Changing a minibinder against a bacterial SH3 domain

The target was an SH3 domain-containing protein from Bacillota, and the sequence used may represent just one domain of it. The binder was a 66-residue minibinder.

Target sequence: MKYIVMKSHVSNYPDPICLDEGDFVSIGEKYKGPENWDGWVYCSEEKYKRKGWVPEQIISKRTDGSGAIIKRYTAKELNVSSGEILIGLEELNGWLWCEKIDGEVGWVPKEKLRRN

Starting binder: QSIEDMSPAEIRRQIRRLQRLRRSRDPEIRRARRLAKAGFRRLLRNPGGDVPPPLRSAINDFLQEQ

Predicted structure:
Amino acid sequence: MKYIVMKSHVSNYPDPICLDEGDFVSIGEKYKGPENWDGWVYCSEEKYKRKGWVPEQIISKRTDGSGAIIKRYTAKELNVSSGEILIGLEELNGWLWCEKIDGEVGWVPKEKLRRN
Amino acid sequence: QSIEDMSPAEIRRQIRRLQRLRRSRDPEIRRARRLAKAGFRRLLRNPGGDVPPPLRSAINDFLQEQ
Repeated sequence: MKYIVMKSHVSNYPDPICLDEGDFVSIGEKYKGPENWDGWVYCSEEKYKRKGWVPEQIISKRTDGSGAIIKRYTAKELNVSSGEILIGLEELNGWLWCEKIDGEVGWVPKEKLRRN
Repeated sequence: QSIEDMSPAEIRRQIRRLQRLRRSRDPEIRRARRLAKAGFRRLLRNPGGDVPPPLRSAINDFLQEQ
């Protein structure tokens, strides 16, 4: 599905958490805010010592309080400029996993995009 | 208070406050906005990913303001 960037997004996120199916994480706090930002859980993993906010729906909570990852996920964000055309591949919690023309991929807030 | 010590809710309120002041001609306010932007840029570059995605989006919006 083609999208056009209506408003730039520049995060330069240097080392986003990256998890494979079957990875384990320590589960921290859930984000609770007045803006309906539910569905994000702060997680940490020991292999690369990364931390990050992870969609709640891809975590299977274990009886010991840790989580098993049931779907590959990275918090990598895409830097995009107004007017760019992107291919949208998957939506999660208001973000769209996109591919630029040059093949670079990452998350973009869906609210900054319109279907083209 | 250091931006790194602020909760997500406190950061959101700070962004809203500074956005309401974007047209101020007061030199102290202009300097405060510039310093806050520098702090938020550092926060976005945090490899620990301490900022929830919706807040990262809000910070990005603020940083793009003139």

The site on the target centered on the aromatic residues Y13, Y31, W37, W40, Y42, W53 and W95. Around them lay loops bearing the acidic E35 and E77, and a patch of mixed charge formed by K7, E111 and K112. All structures and binding outcomes described here came from prediction, and none was measured.

Each candidate was made by changing the current lead and was then compared with it. The starting binder was the first lead.

For the S57Y candidate, predicted affinity fell sharply. In the binder's third helix, S57 had rested against target P109 and hydrogen-bonded to E111. With tyrosine there, no reliable complex could be modelled. The large ring probably lacked room where a serine had fitted.

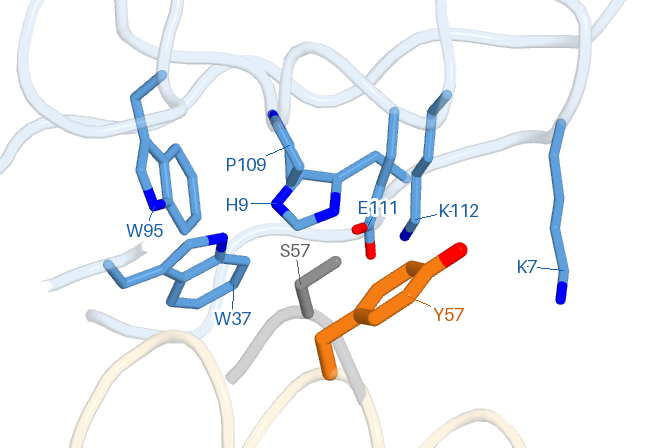
The S57Y change near target W95, P109 and E111, with the old side chain in gray, the new one in orange and target residues in blue. Only one of the repeated predictions is pictured each time, with dashes for its possible hydrogen bonds; a bond that most other predictions lack is treated as absent in the text.

N46Y was judged likely to harm binding. N46, in the binder loop before the third helix, had only grazed target Y13 and P14, yet the candidate could not be placed with confidence. So faint a contact did not explain the decline, and the lead stood.

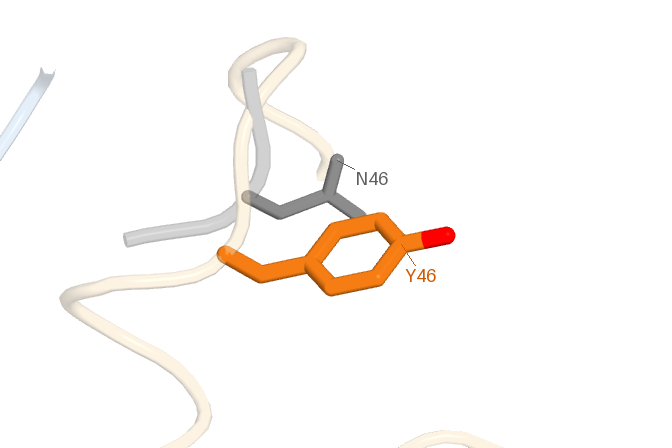
The N46Y change, with no target residue near enough to be drawn.

P8I and R56Q were made together, and the predicted outcome was a steep decline. P8, in the binder's first helix, had lain against target Y31. R56, in the third, had lain along Y13 and formed a salt bridge with E77. The candidate had no dependable binding mode. Glutamine could not have kept that charge pairing, but the effects of the two changes could not be separated.

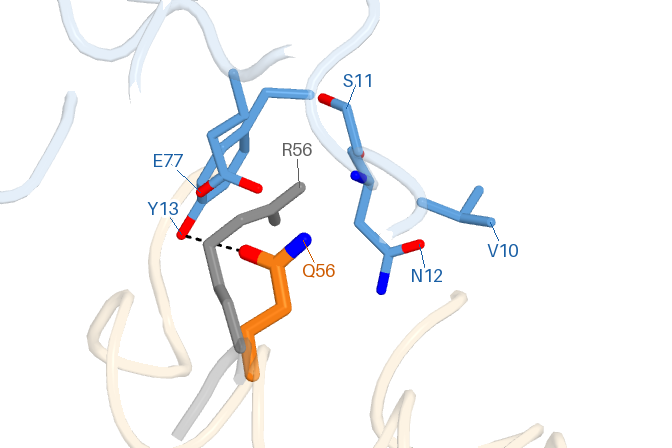
The R56Q change beside target N12, Y13 and E77.

Given D61A, the model expected greatly diminished binding. D61, in the binder's third helix, had formed salt bridges with target K7 and K112, while sitting close to the like-charged E111. Alanine removed both attraction and repulsion, and no convincing complex remained. The attraction to the lysines apparently mattered more.

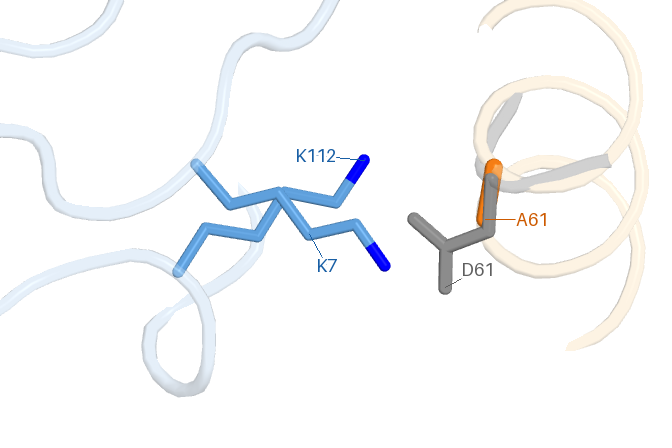
The D61A variant laid onto the earlier pose, with target K7 and K112.

With D50Q and P52V adopted together, the target was predicted to be held more tightly. Both lay in the binder loop before the third helix. Q50 gave up the aspartate's hydrogen bond to target Y42 but kept its backbone bond to W53. V52 touched Y31 and W53, as proline had, and also reached W37 and W40. Its branched, nonpolar side chain plausibly filled this aromatic pocket better, although neither change was tested alone. This candidate became the current lead.

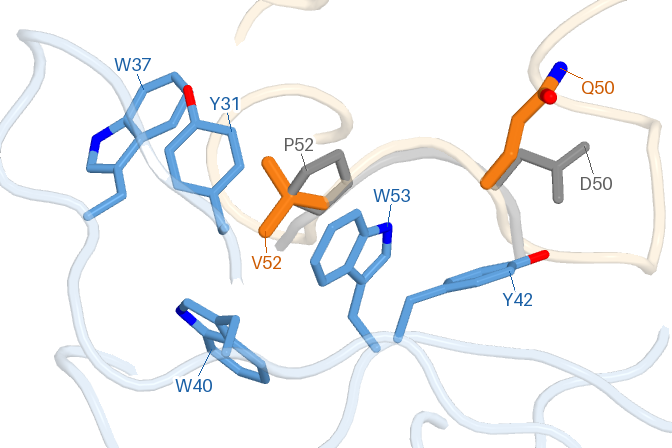
The D50Q and P52V changes among target Y31, W37, W40, Y42 and W53.

Introducing R56W greatly lowered predicted affinity. In the current lead, binder R56 hydrogen-bonded to the backbone of target N12, lay against Y13 and paired with E77. Tryptophan left the model without a trustworthy pose. A rigid, neutral ring was probably a poor substitute for a long, flexible, positively charged hydrogen-bond donor.

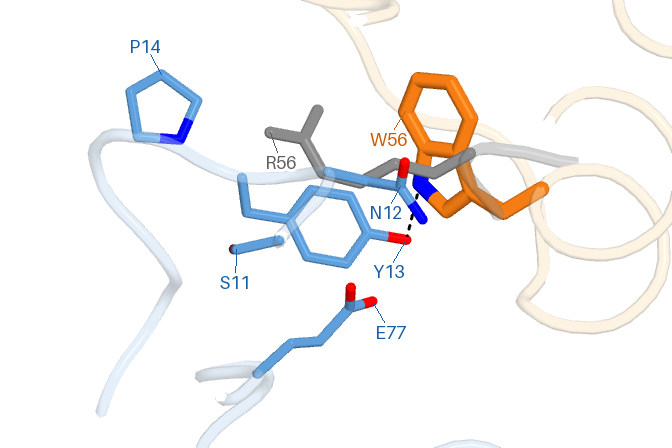
The R56W change near target S11, N12, Y13 and E77.

For the V52Y candidate, computed affinity dropped far below that of the current lead. The binder's valine had nestled among target Y31, W37, W40 and W53, whereas the tyrosine version found no credible fit. The pocket had accepted proline and valine, so it seemed to call for a compact side chain despite its aromatic lining.

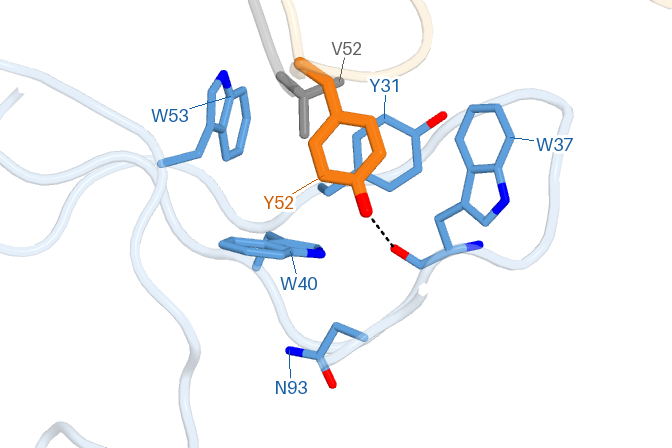
The V52Y change amid target Y31, W37, W40 and W53.

P53N was likely, by prediction, to be very detrimental. P53, at the start of the binder's third helix, had sat against target W40, W53 and W95. With asparagine, the binder's position became uncertain. Proline offers tryptophan a nonpolar ring to stack against and also restrains the backbone, and a flexible, polar residue presumably gave up both advantages.

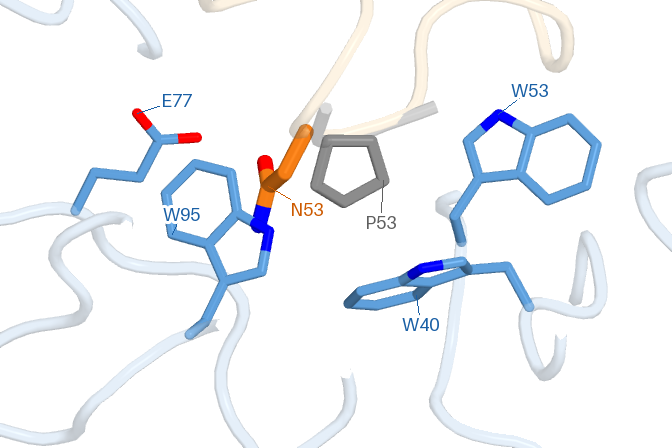
The P53N variant laid onto the earlier pose, with target W40, W53 and W95.

The next change was A9H, and the computed outcome was an improvement. In the binder's first helix, A9 had only brushed target E35. The larger histidine reached P34 in the same target loop, and this added ring-to-ring contact may have accounted for the gain. The candidate became the current lead, retaining Q50 and V52.

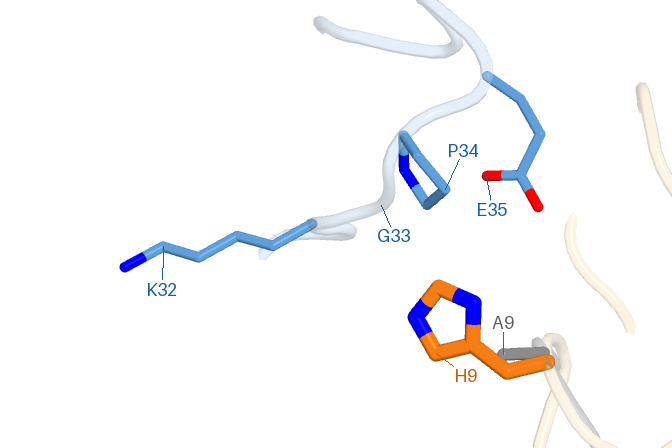
The A9H change beside target P34 and E35.

Given N60E, the model expected weaker binding. N60, in the binder's third helix, had touched target H9 and V10 and hydrogen-bonded to the V10 backbone. Glutamate bonded to the N12 backbone instead. Elsewhere, the backbone bonds from binder G48 to target Y42 and from Q50 to W53 disappeared, as did the contact of P54 with W40. The longer, charged side chain may have unsettled the neighboring stretch of interface. The lead kept N60.

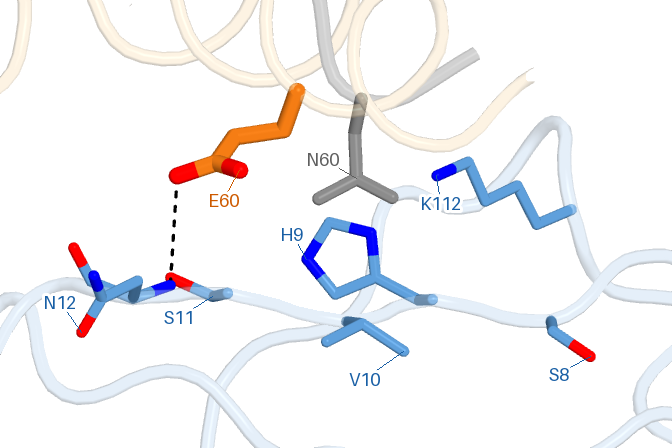
The N60E change near target H9, V10 and N12.

With P8M in place, the model predicted a tighter hold on the target. Binder P8 had leaned on target Y31, but methionine made no lasting contact, and the binder shifted. R31 and R34 in its second helix gained salt bridges to target E35, and its S2 met P14. In exchange, binder R12 left W37, G48 lost its bond to Y42, and P54 left W40. The benefit therefore seemed indirect, arising from the new pose. M8 was carried forward into the current lead.

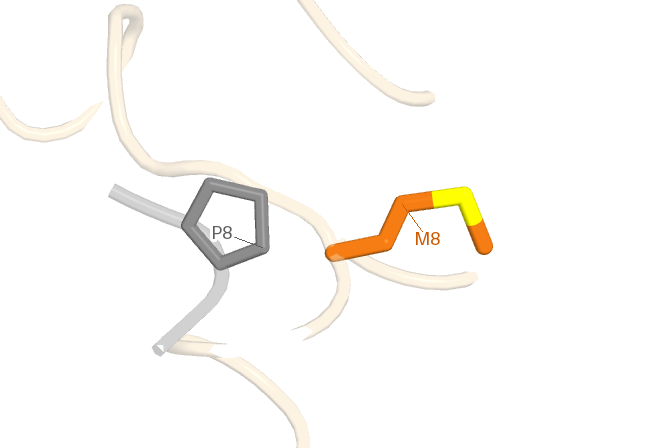
The P8M change, with the old binder laid onto the new pose and no target residue close enough to show.

Introducing L35R left predicted affinity about the same. L35, in the binder's second helix, had contacted target P34, E35 and W37. Arginine kept the contacts with E35 and W37 and formed salt bridges to E35 and E111, while binder E65 paired with K7. However, binder R31 lost its bridge to E35, and R42 lost its hydrogen bond to the K32 backbone. Gains and losses apparently cancelled, and the lead kept leucine.

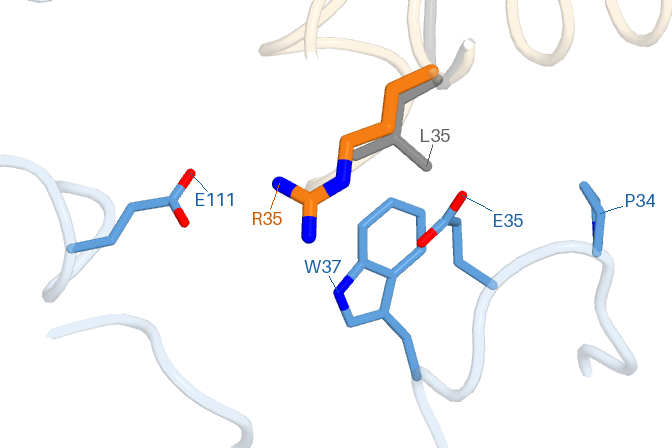
The L35R change near target P34, E35, W37 and E111.

For the R31H candidate, predicted affinity fell. Binder R31 had lain against target E35 and paired with its charge, while the shorter, largely neutral histidine made no persistent contact. The pose moved, bringing binder M8 onto target Y31 and W53 and R12 onto E35, but parting R34 and L35 from E35 and S2 from P14. The arginine had probably helped anchor the lead's pose, and it was retained.

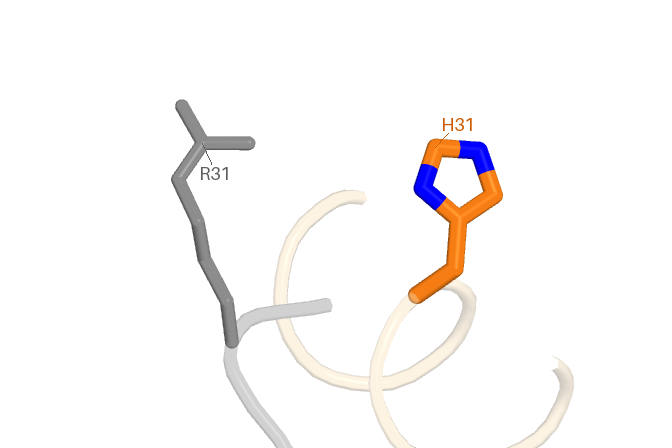
The R31H change, with the old binder laid onto the new pose and no target residue within drawing range.

E28A was predicted to be roughly neutral for binding. Neither glutamate nor alanine at this position in the binder's second helix engaged the target consistently. Binder E4 gained a contact with target P14, and R56 lost its bond to the N12 backbone. The result suited a position outside the interface, and the change was not kept.

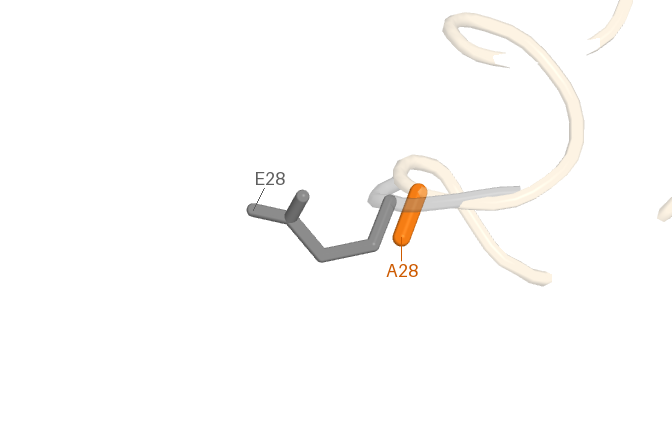
The E28A change, too far from the target for any of its residues to appear.

Q50H and D61Y were then combined, and the modelled outcome was a large decline. In the current lead, binder Q50 lay against target Y13 and hydrogen-bonded to it, to the K51 backbone and, through its own backbone, to W53. D61 still bridged K7 and K112. The candidate could not be positioned reliably. Given the D61A result, losing the charge might have been enough, so the effect of Q50H remained unknown.

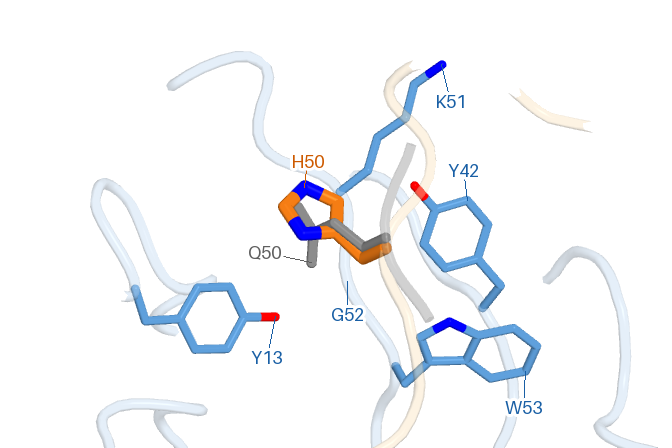
The Q50H change, with the variant laid onto the earlier pose beside target Y13, K51 and W53.

Given D61S alone, the model expected much poorer binding. Serine was small and polar but could not replace the binder aspartate's salt bridges to target K7 and K112, and no well-defined complex emerged. Together with the alanine and tyrosine candidates, this suggested that the position needed negative charge.

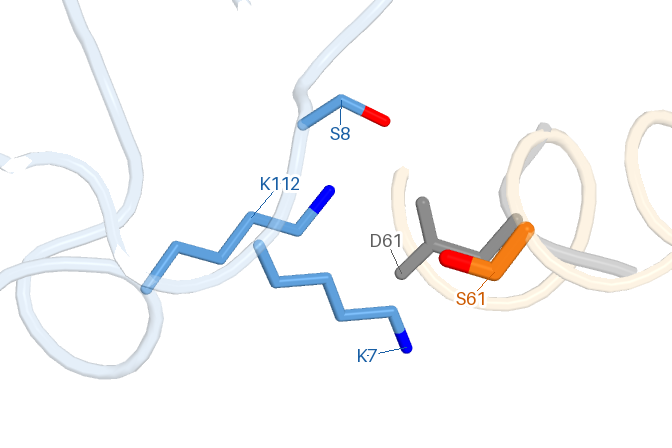
The D61S variant laid onto the earlier pose, with target K7, S8 and K112.

With H9A, which restored the starting residue, the target was predicted to be held more weakly. Binder H9 no longer had a stable target contact in the current lead, and alanine had none either. Even so, the binder moved much as it had with R31H. Its M8 met target Y31 and W53 and its R12 met E35, while R31 and R34 lost their bridges to E35 and S2 left P14. Histidine seemed to support the lead's pose indirectly, though the contacts did not show how. It was kept.

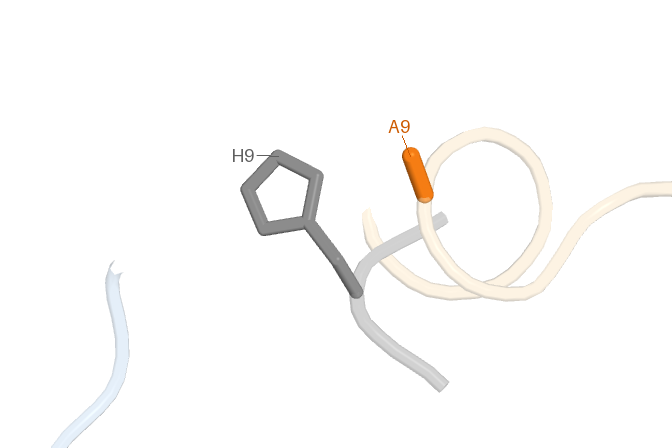
The H9A change, with the old binder laid onto the new pose and no target residue near enough to be shown.

The best design overall carried P8M, A9H, D50Q and P52V. It was predicted to bind far better than the starting binder, and its interface was modelled with confidence.

Final binder: QSIEDMSMHEIRRQIRRLQRLRRSRDPEIRRARRLAKAGFRRLLRNPGGQVVPPLRSAINDFLQEQ

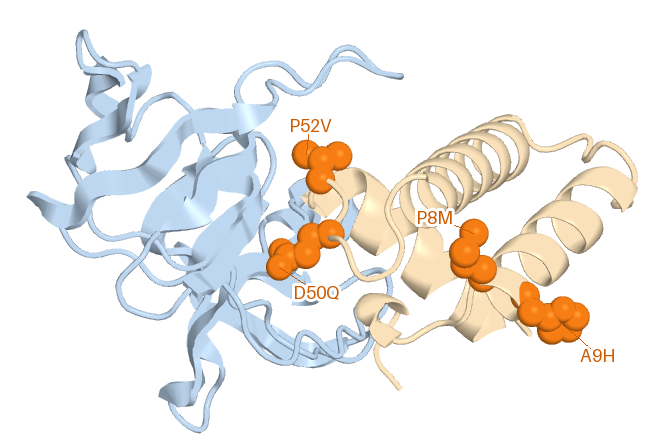
The whole final complex, with the target in pale blue, the binder in pale orange and the side chains that differ from the start as orange spheres.

The predictions favored compact nonpolar residues against the target's aromatic core: valine at binder position 52 and proline at 53, with P54 and L55 resting on target W37. Around that core they favored aspartate at 61 for target K7 and K112, arginine at 56 for the S11 to Y13 loop, and arginine at 31, accompanied by R34, for E35. Serine was preferred to tyrosine at 57, and asparagine to glutamate at 60. Glutamine at 50 bonded to target Y13, although its own contribution was never isolated, while M8 and H9 appeared to help through the overall pose.

The predictions argued against large aromatic side chains at binder positions 46, 52, 56 and 57, against asparagine in place of P53, and against removing the charge at 31 or 61. An extra arginine at 35 brought no predicted gain, apparently because its new salt bridges came at the expense of existing contacts.